# Design notebook: a nanobody against CHCHD7 from Ixodes

The target is coiled-coil-helix-coiled-coil-helix domain-containing protein 7 from Ixodes, possibly a single domain of it.

Target sequence: MSPTDAGKSRTRAEKATSQELNNPCLKEQKLSLKCLDDNGYDKEKCTFFFVNYNVCQKFWLSIMKERKGLGIEPALPPPEEREGIKKDRLYKAQKS

Starting nanobody sequence: QVQLQESGGGLVQAGGSLRLTCALSERVSGSYALGWFRQPPGKEREFVASLLLQFGPTHYTDSVKGRFTISRDNAENTLYLQMNSLKTEDTAVYYCAASLGFALIEPEDYAYWGQGTQVTVSS

Backbone model:
Amino acid sequence: MSPTDAGKSRTRAEKATSQELNNPCLKEQKLSLKCLDDNGYDKEKCTFFFVNYNVCQKFWLSIMKERKGLGIEPALPPPEEREGIKKDRLYKAQKS
Amino acid sequence: QVQLQESGGGLVQAGGSLRLTCALSERVSGSYALGWFRQPPGKEREFVASLLLQFGPTHYTDSVKGRFTISRDNAENTLYLQMNSLKTEDTAVYYCAASLGFALIEPEDYAYWGQGTQVTVSS
Repeated sequence: MSPTDAGKSRTRAEKATSQELNNPCLKEQKLSLKCLDDNGYDKEKCTFFFVNYNVCQKFWLSIMKERKGLGIEPALPPPEEREGIKKDRLYKAQKS
Repeated sequence: QVQLQESGGGLVQAGGSLRLTCALSERVSGSYALGWFRQPPGKEREFVASLLLQFGPTHYTDSVKGRFTISRDNAENTLYLQMNSLKTEDTAVYYCAASLGFALIEPEDYAYWGQGTQVTVSS
């Protein structure tokens, strides 16, 4: 086994794990994929979930940009903090 | 202060129709999504339908597809649920709700709720 093959395998596994840690919209993504599975991959029937997933992504992008500007690491909050941050920001924004 | 107020519930025979109305306050008129939930007797509150307010797409739970229609009148700040071909299984307290964003088929996804209106479908 060459070092290059071993490195590629671990890199792909690390990307998959990193993608799981770095996807704060996993629930929204799964809902959109389930809709596709349920509807024979007819994308037009799933616009509701695609829009919802995109809005989720924009929300977390704005959180990451703010944290980078404040010097906070990691820029994407860890999974255990995400629900609290989401509720605080969404409910506070609605109150204003 | 009341942000959403349901009306239009009542007693109806199976096969009949009802239109539920949800008056929206100024505060919730710009919400990301509006939805209807229901709580059947002795059961947990369950998803019925939702509409992404600024974009138009809708989603329905399977048991009401083809029978129920969610819609909005922007001029009157009103959300509707047209319920046709009603079944005794549709008997429930119906709630309208408003969400700030994302993952819109669970009650936890909605920030504002009405007080509910009773729908009773008799055989």

Every structure and every effect on binding described here was computed from models, and none has been tested in the laboratory. Residues are numbered sequentially along each chain as shown, and "the parent sequence" means the best design so far.

## 1. Leucine 100 to proline, phenylalanine 102 to valine

Both mutations fell in CDR3 of the starting nanobody. Leu100 lay against target Leu90, Tyr91 and Gln94. Phe102 was buried among target Glu28, Val55, Cys56, Phe59, Lys86 and Leu90.

The binder bearing these two mutations was predicted to stick to the target far worse than the parent sequence, which stayed as it was. The binder settled differently in the model. Pro100 met only target Lys87 and Leu90, and Val102 reached Glu28, Asn52 and Cys56. Valine is smaller than phenylalanine and not aromatic, so it probably filled the site less well, though the proline may share the blame.

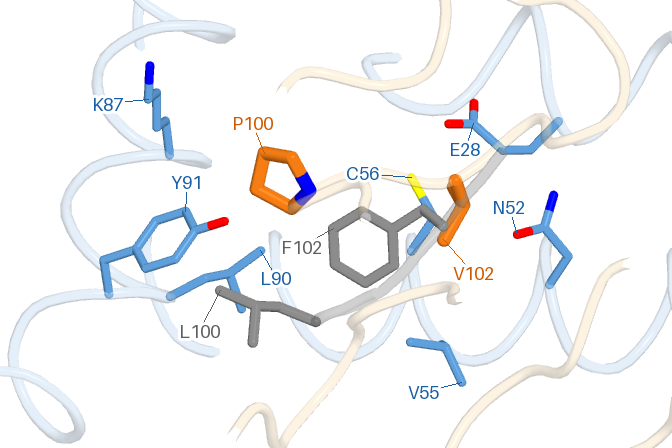
Close-up of leucine 100 to proline and phenylalanine 102 to valine, with old side chains in gray, new ones in orange and target residues including Leu90, Cys56 and Glu28 in blue. Dashes in these pictures mark polar contacts in a single prediction; the description keeps to bonds found in a majority of the models.

## 2. Tyrosine 32 to isoleucine, serine 50 to phenylalanine

Tyr32, in CDR1, hydrogen-bonded to target Asn52 and rested on Val55. Ser50, in CDR2, sat against target Phe48.

Once these mutations were considered, binding of the nanobody to the target was expected to decrease sharply relative to the parent sequence, which was kept. The model gave no trustworthy placement for either new side chain, so the contacts cannot explain the drop. One plausible factor is that isoleucine has no polar group with which to replace tyrosine's hydrogen bond.

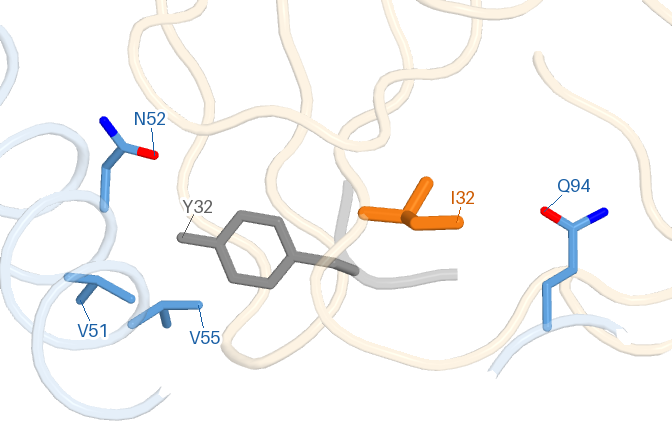
Close-up of tyrosine 32 to isoleucine, with target Asn52, Val55, Val51 and Gln94 drawn.

## 3. Leucine 52 to isoleucine, glutamate 108 to tyrosine

Leu52, in CDR2, lay on target Phe48 and Val51. Glu108, in CDR3, had no lasting contact with the target.

The pair yielded a binder that, compared with the parent sequence, was predicted to grip the target about as firmly. It was not carried forward. Ile52 kept both of leucine's contacts, while Tyr108 only grazed target Lys27 and Glu83. Leucine and isoleucine are similar in size and equally greasy, which probably explains why little changed at position 52.

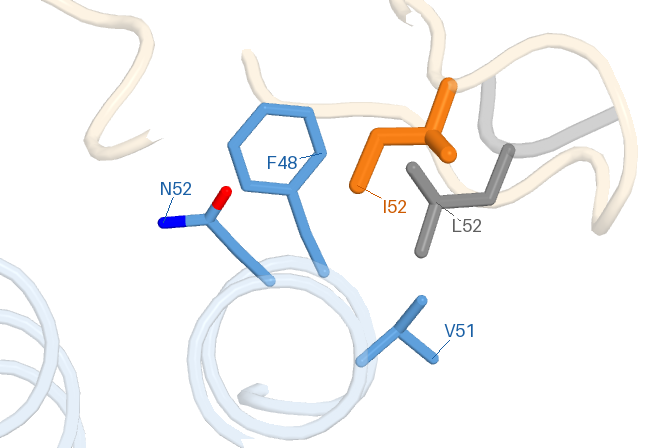
Close-up of leucine 52 to isoleucine, with target Phe48, Val51 and Asn52 drawn.

## 4. Glutamate 26 to lysine, leucine 100 to isoleucine, alanine 111 to tyrosine

In the parent sequence, neither Glu26 in CDR1 nor Ala111 in CDR3 had a steady partner on the target. Leu100 lay against target Leu90, Tyr91 and Gln94.

The binder bearing all three mutations was predicted to stick to the target better than the parent sequence, and it became the new parent. Tyr111 hydrogen-bonded to target Glu83 and covered Lys86, Lys87 and Leu90. Ile100 now met Phe59 and Lys86, and Lys26 came only loosely near Gln94. The whole binder shifted, and Tyr32 gave up its hydrogen bond to Asn52. The large, partly polar tyrosine probably helped, but the three mutations were not separated.

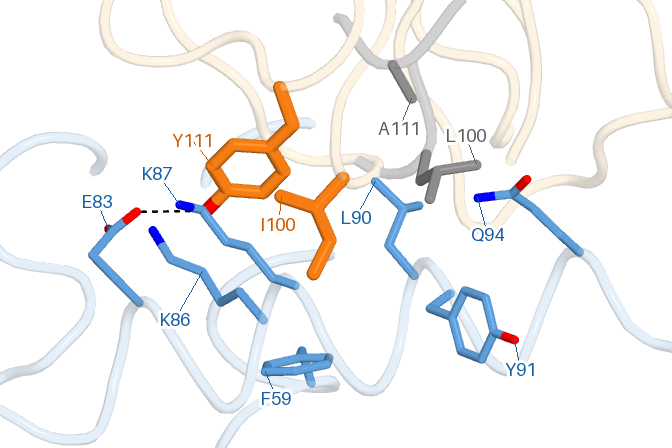
Close-up of leucine 100 to isoleucine and alanine 111 to tyrosine, with target Phe59, Glu83, Lys86, Lys87 and Leu90 among the residues drawn.

## 5. Leucine 52 to histidine, phenylalanine 102 to arginine

In the new parent sequence, Leu52 touched target Phe48, Val51 and Asn52. Phe102 was surrounded by target Asn52, Val55, Cys56, Phe59 and Lys86.

Once these mutations were considered, binding of the nanobody to the target was expected to fall far below that of the parent sequence, which was retained. His52 kept all of leucine's contacts. Arg102 formed salt bridges with target Glu28 and Glu83, but also sat near the like-charged Lys86. The salt bridges apparently did not repay the loss of a greasy aromatic ring, although histidine may have contributed.

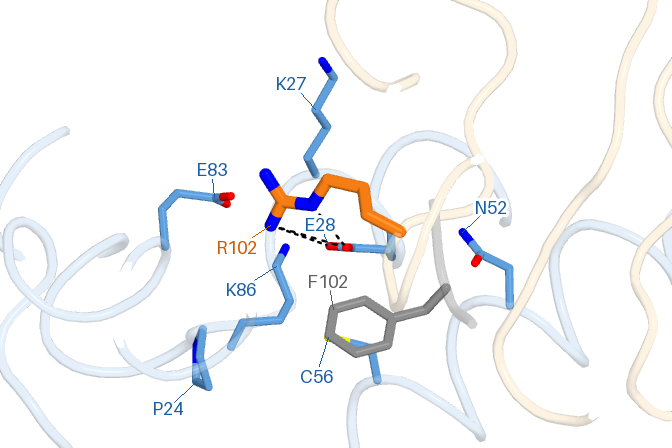
Close-up of phenylalanine 102 to arginine, with target Glu28, Glu83, Lys86 and Cys56 among the residues drawn.

## 6. Phenylalanine 55 to glycine, isoleucine 100 to leucine, tyrosine 111 to alanine

Phe55, in CDR2, made only slight contact with target Val51. Ile100 sat on target Phe59 and Lys86. Tyr111 held its hydrogen bond to Glu83 and its cover over Lys86, Lys87 and Leu90.

This trio yielded a binder predicted to grip the target less firmly than the parent sequence, which remained in place. Gly55 touched nothing steadily, and Leu100 kept its predecessor's contacts and added Leu90. Ala111 merely brushed Leu90. Losing tyrosine's bulk and hydrogen bond is the likeliest cause, though the design does not isolate it.

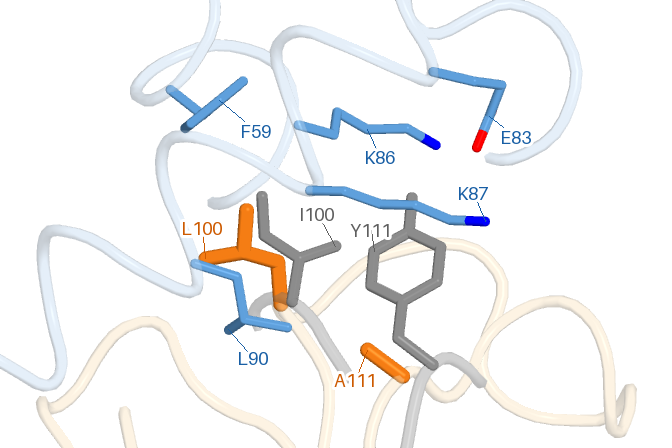
Close-up of isoleucine 100 to leucine and tyrosine 111 to alanine, with target Phe59, Glu83, Lys86, Lys87 and Leu90 drawn.

## 7. Leucine 104 to asparagine, isoleucine 105 to leucine

These neighbors sit in CDR3. Leu104 lay over target Lys27, Glu28 and Leu31, whereas Ile105 had no steady contact.

The binder bearing both mutations was predicted to stick to the target better than the parent sequence, and replaced it. Asn104 hydrogen-bonded to target Glu28 and Asn52 while still touching Leu31. Leu105 reached Phe49. A salt bridge between the binder's Asp109 and target Lys27 disappeared. A polar side chain probably suits the polar pair Glu28 and Asn52 better than leucine did, but Leu105 may have helped too.

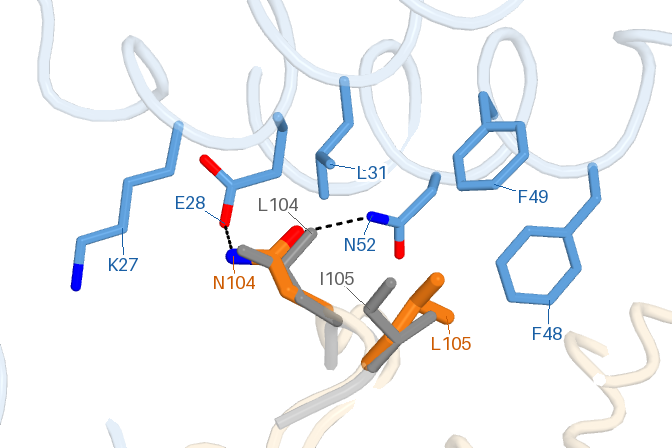
Close-up of leucine 104 to asparagine and isoleucine 105 to leucine, with target Glu28, Asn52, Leu31 and Phe49 among the residues drawn.

## 8. Lysine 26 to leucine, phenylalanine 102 to serine

Lys26 made only a glancing contact with target Gln94. Phe102 touched target Glu28, Asn52, Val55, Cys56, Phe59 and Lys86.

Once these mutations were considered, binding of the nanobody to the target was expected to stay roughly level with the parent sequence, which was kept. Ser102 touched only Glu28, through a hydrogen bond, and lost the rest of phenylalanine's surroundings. Leu26 gained a contact with target Leu90, and the backbone of the binder's Gly101 bonded to that of Cys56. These gains may have offset the loss, but the contacts do not settle it.

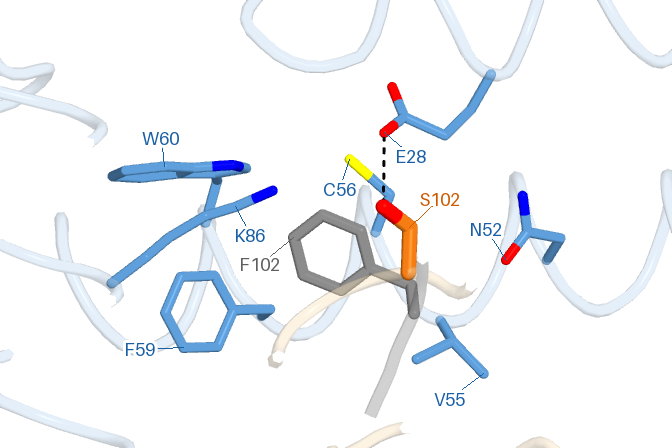
Close-up of phenylalanine 102 to serine, with target Glu28, Val55, Cys56, Phe59 and Lys86 among the residues drawn.

## 9. Leucine 52 to phenylalanine, isoleucine 100 to phenylalanine

Leu52 rested on target Phe48, Val51 and Asn52. Ile100 rested on target Phe59, Lys86 and Arg89.

The two mutations yielded a binder predicted to grip the target far less firmly than the parent sequence, which was not replaced. Phe52 kept the same three neighbors. Phe100 held Phe59, exchanged Lys86 and Arg89 for Leu90 and Ala93, and so lost little on paper. The contacts therefore do not account for the size of the drop. Phenylalanine's extra bulk may have fitted poorly at one or both positions.

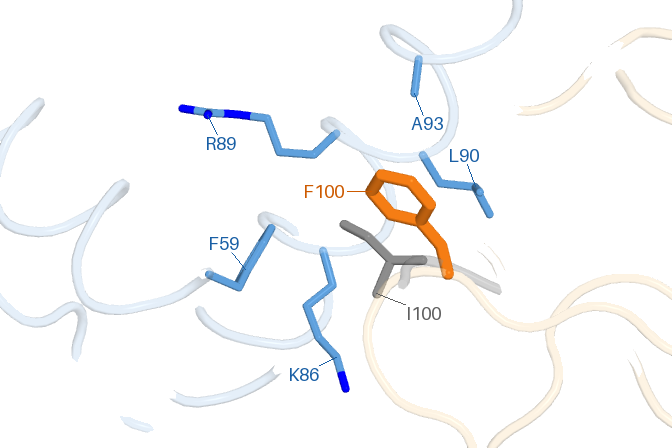
Close-up of isoleucine 100 to phenylalanine, with target Phe59, Lys86, Arg89, Leu90 and Ala93 drawn.

## 10. Phenylalanine 102 to tryptophan, tyrosine 111 to arginine

Phe102 occupied the pocket formed by target Glu28, Asn52, Val55, Cys56, Phe59 and Lys86. Tyr111 bonded to Glu83 and covered Lys86, Lys87 and Leu90.

The binder bearing both mutations was predicted to stick to the target worse than the parent sequence, which stood. Trp102 kept every contact, adding Trp60 and a hydrogen bond to Glu28. Arg111 was left with only target Tyr91. The binder shifted, and its Gln1 and Val2 lost their contacts. A positive charge is probably a poor choice beside Lys86 and Lys87, but tryptophan's part remains unknown.

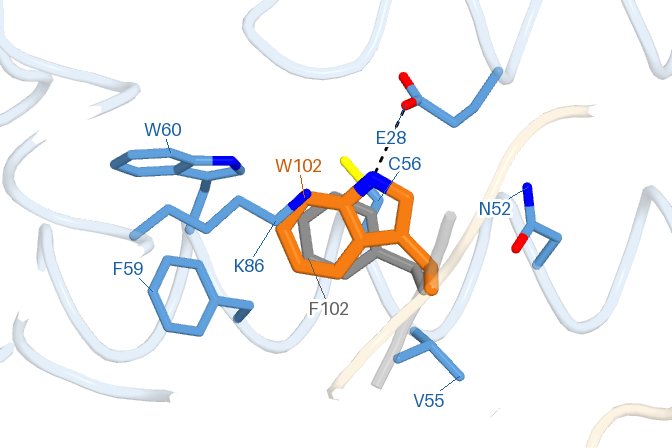
Close-up of phenylalanine 102 to tryptophan, with target Glu28, Trp60, Phe59 and Lys86 among the residues drawn.

## 11. Serine 29 to valine, tyrosine 111 to glutamate

Ser29, in CDR1, was tied to the backbone of target Ala93 by both its own backbone and its side chain. Tyr111 had its usual contacts with target Glu83, Lys86, Lys87 and Leu90.

Once these mutations were considered, binding of the nanobody to the target was expected to decrease greatly relative to the parent sequence, which was kept. Val29 had no steady contact, and Glu111 only skimmed Lys87 and Tyr91. Tyr32 recovered its hydrogen bond to Asn52, evidently not enough to compensate. Valine's side chain cannot form hydrogen bonds, which probably hurt, as did the loss of tyrosine 111.

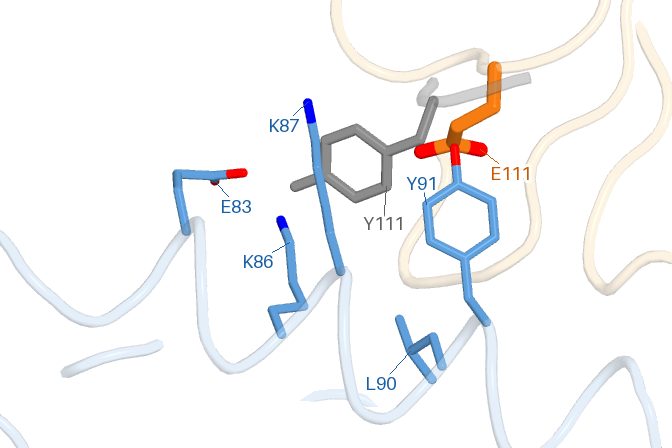
Close-up of tyrosine 111 to glutamate, with target Glu83, Lys86, Lys87, Leu90 and Tyr91 drawn.

## 12. Proline 57 to glycine, leucine 105 to histidine

Pro57, in CDR2, lay against target Thr47, Phe48 and Val51. Leu105 touched target Phe49.

The pair yielded a binder predicted to grip the target less firmly than the parent sequence, which was retained. Gly57 scarcely met Phe48, while His105 stayed on Phe49. Asp109 regained its salt bridge to target Lys27 without rescuing the design. Glycine has no side chain to cover the greasy patch, a likely reason for the loss, though histidine could also have weakened it.

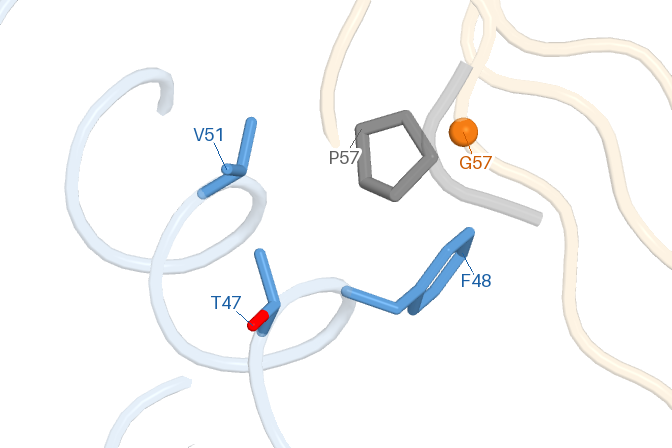
Close-up of proline 57 to glycine, with target Thr47, Phe48 and Val51 drawn.

## 13. Phenylalanine 102 to tyrosine, leucine 105 to isoleucine

Phe102 was still set among target Glu28, Asn52, Val55, Cys56, Phe59 and Lys86, and Leu105 on Phe49.

The binder bearing these mutations was predicted to stick to the target about as well as the parent sequence, which did not change. Tyr102 kept all those neighbors except Lys86 and gained a hydrogen bond to target Trp60. Ile105 lost its steady contact. Tyrosine retains the aromatic ring, which probably explains why the pocket accepted it.

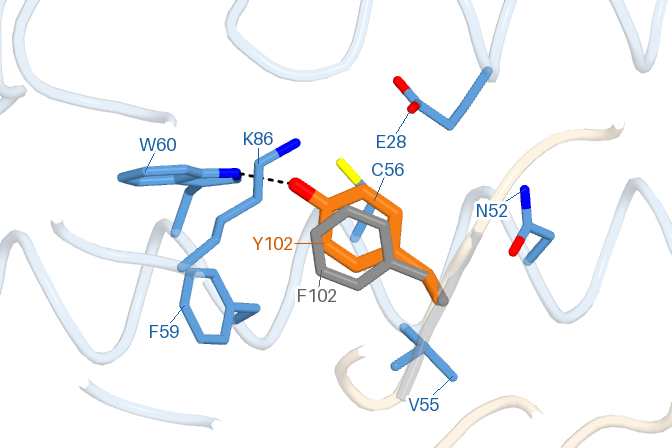
Close-up of phenylalanine 102 to tyrosine, with target Trp60, Phe59, Cys56 and Lys86 among the residues drawn.

## 14. Arginine 27 to serine, leucine 52 to isoleucine

Arg27, in CDR1, made a marginal contact with target Gln94. Leu52 kept its place on target Phe48, Val51 and Asn52.

Once these mutations were considered, binding of the nanobody to the target was expected to stay about level with the parent sequence, which was kept. Ser27 paired backbone to backbone with target Lys95, and Ile52 reproduced leucine's contacts exactly. As before, two greasy side chains of similar size seem interchangeable at position 52.

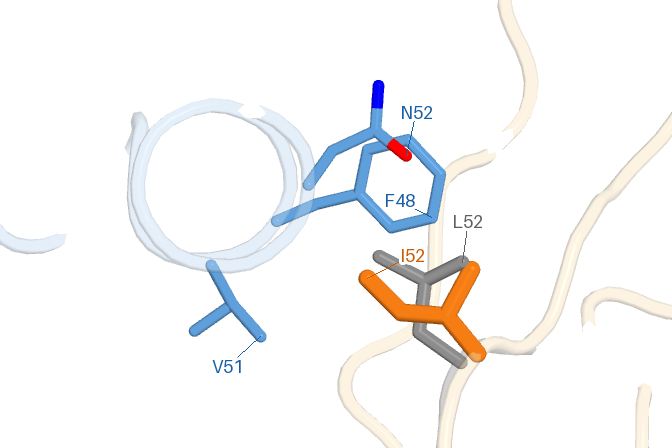
Close-up of leucine 52 to isoleucine, with target Phe48, Val51 and Asn52 drawn.

## 15. Glycine 101 to glutamate, aspartate 109 to glutamate

Both positions are in CDR3. Gly101 came only marginally close to target Val55, and Asp109 had no steady contact.

The two mutations yielded a binder predicted to grip the target more firmly than the parent sequence, and it took over as parent. Glu101 now rested on Val55. Glu109 lay near target Glu28, a like charge that would not be expected to help. The added side chain at position 101 is thus the likelier source of the gain, though the pair was not split.

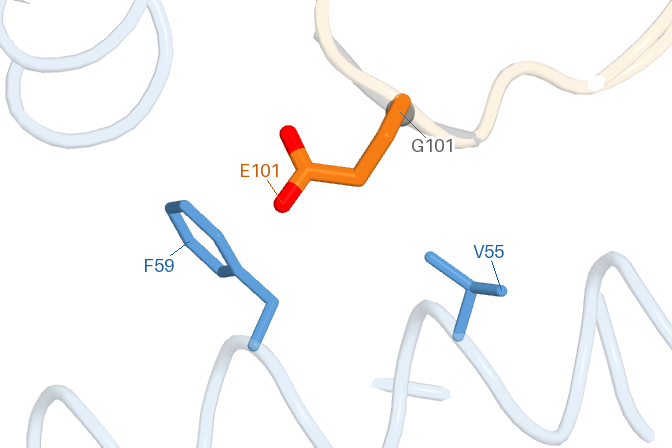
Close-up of glycine 101 to glutamate, with target Val55 and Phe59 drawn.

## 16. Arginine 27 to serine, glutamate 101 to leucine

In the current parent sequence, Arg27 paired backbone to backbone with target Lys95, and Glu101 lay on Val55.

The binder bearing both mutations was predicted to stick to the target far worse than the parent sequence, which was kept. Ser27 lost the Lys95 pairing, but Leu101 still covered Val55. Glu109 even formed salt bridges with target Lys27 and Lys86. The contacts do not explain so large a drop. Serine 27 had been tolerated in an earlier background, so leucine 101 is a suspect, but not a proven one.

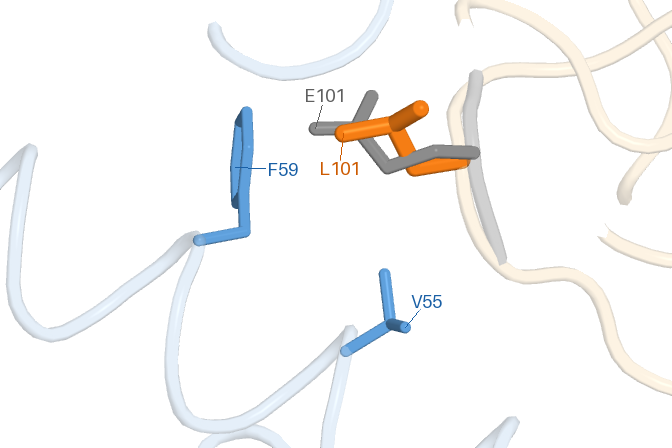
Close-up of glutamate 101 to leucine, with target Val55 and Phe59 drawn.

## 17. Arginine 27 to tyrosine, alanine 98 to phenylalanine

Arg27 again supplied the backbone pairing with target Lys95. Ala98, in CDR3, just reached target Leu90.

Once these mutations were considered, binding of the nanobody to the target was expected to decrease relative to the parent sequence, which was retained. Tyr27 had no steady contact, while Phe98 sat more fully on Leu90. That extra greasy contact apparently did not make up for the lost pairing, or phenylalanine was too bulky there.

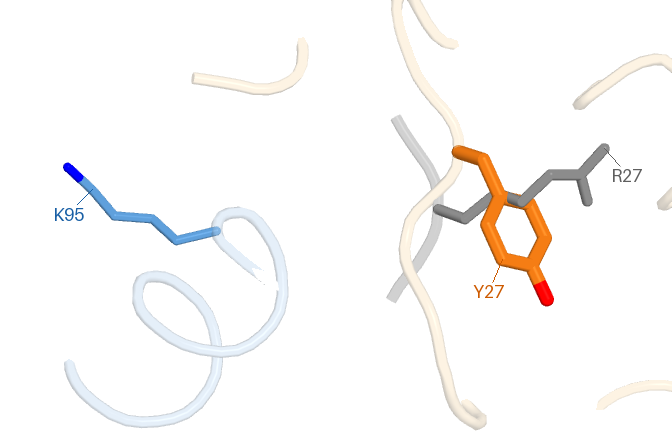
Close-up of arginine 27 to tyrosine, with target Lys95 drawn.

## 18. Serine 50 to phenylalanine, alanine 98 to methionine, phenylalanine 102 to isoleucine

Ser50 sat on target Phe48, and Ala98 touched Leu90 lightly. Phe102 contacted target Glu28, Val55, Cys56, Phe59 and Lys86.

The trio yielded a binder predicted to grip the target far less firmly than the parent sequence, which was kept. Phe50 stayed on Phe48, and Met98 gained a fuller contact with Leu90. Ile102 kept Glu28, Cys56 and Phe59 but lost Val55 and Lys86. Giving up the aromatic ring at position 102 probably contributed, but the three effects cannot be separated.

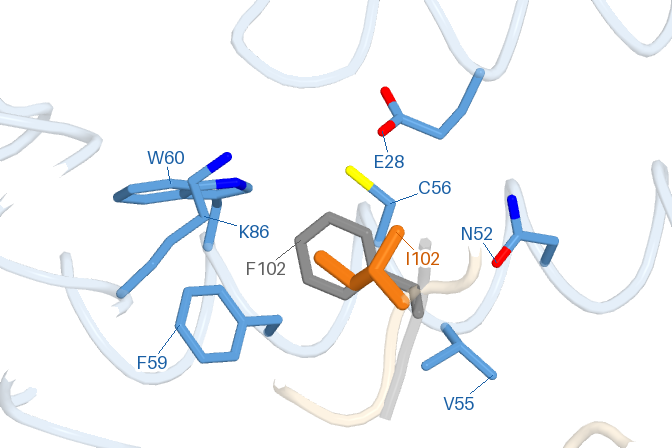
Close-up of phenylalanine 102 to isoleucine, with target Val55, Cys56, Phe59 and Lys86 among the residues drawn.

## 19. Proline 57 to isoleucine, serine 99 to proline

Pro57 lay on target Thr47, Phe48 and Val51. Ser99, in CDR3, only brushed target Leu90.

The binder bearing both mutations was predicted to stick to the target far worse than the parent sequence, which remained the best. Ile57 lost Thr47 but kept the other two contacts, and Pro99 touched nothing steadily. The backbone hydrogen bonds from the binder's Val2 to Gln94 and between Arg27 and Lys95 also vanished. Those losses probably mattered more than the small change at position 57.

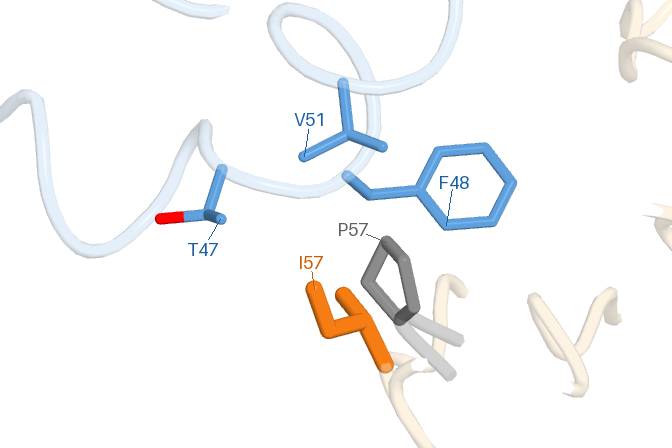
Close-up of proline 57 to isoleucine, with target Thr47, Phe48 and Val51 drawn.

## The best design

The best design overall was the fifteenth, predicted to bind far better than the starting nanobody. It carries lysine 26, isoleucine 100, glutamate 101, asparagine 104, leucine 105, glutamate 109 and tyrosine 111.

Final nanobody sequence: QVQLQESGGGLVQAGGSLRLTCALSKRVSGSYALGWFRQPPGKEREFVASLLLQFGPTHYTDSVKGRFTISRDNAENTLYLQMNSLKTEDTAVYYCAASIEFANLEPEEYYYWGQGTQVTVSS

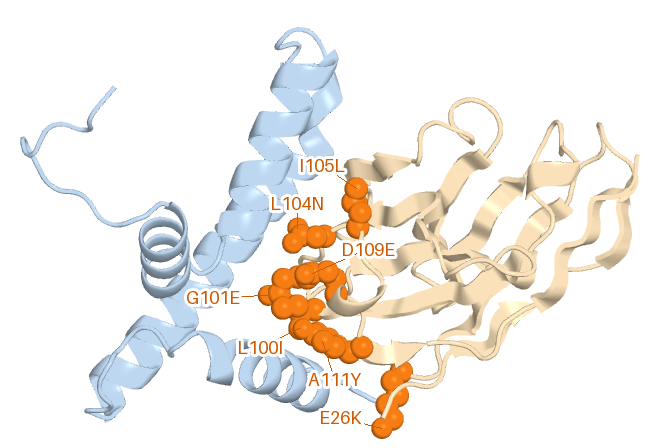
The whole final complex, with the target in pale blue, the binder in pale orange and the side chains that differ from the start as orange spheres.

## What this target wants from a binder

The predictions favor a binder whose CDR3 does most of the work. At position 102, an aromatic side chain suits the pocket around target Cys56 and Phe59. Tyrosine held level there, while valine, isoleucine and arginine all appeared in much weaker designs. Serine also held level, alongside leucine 26, so the ring is favored rather than proven essential.

Position 111 favors tyrosine, which can bond to target Glu83 and cover Lys86 and Lys87. Alanine, arginine and glutamate each appeared there in weaker designs, always with other mutations. Position 104 appears to suit asparagine, facing target Glu28 and Asn52. Position 100 favors isoleucine over proline, leucine or phenylalanine, and position 101 favors glutamate over leucine, though the contacts do not show why.

In CDR2, position 52 needs a greasy, unbranched or branched aliphatic side chain: leucine and isoleucine performed alike against target Phe48 and Val51, while designs with histidine or phenylalanine fell far behind. Proline 57 and serine 50 are best left alone. In CDR1, serine 29 and tyrosine 32 also look worth keeping, each on the evidence of one paired change.

The predictions advise against arginine beside Lys86 and Lys87, glutamate at position 111 near Glu83, and added bulk at position 50. They also advise against counting contacts alone: salt bridges from position 109 to target Lys27 returned in several weaker designs, and some large losses left most contacts intact.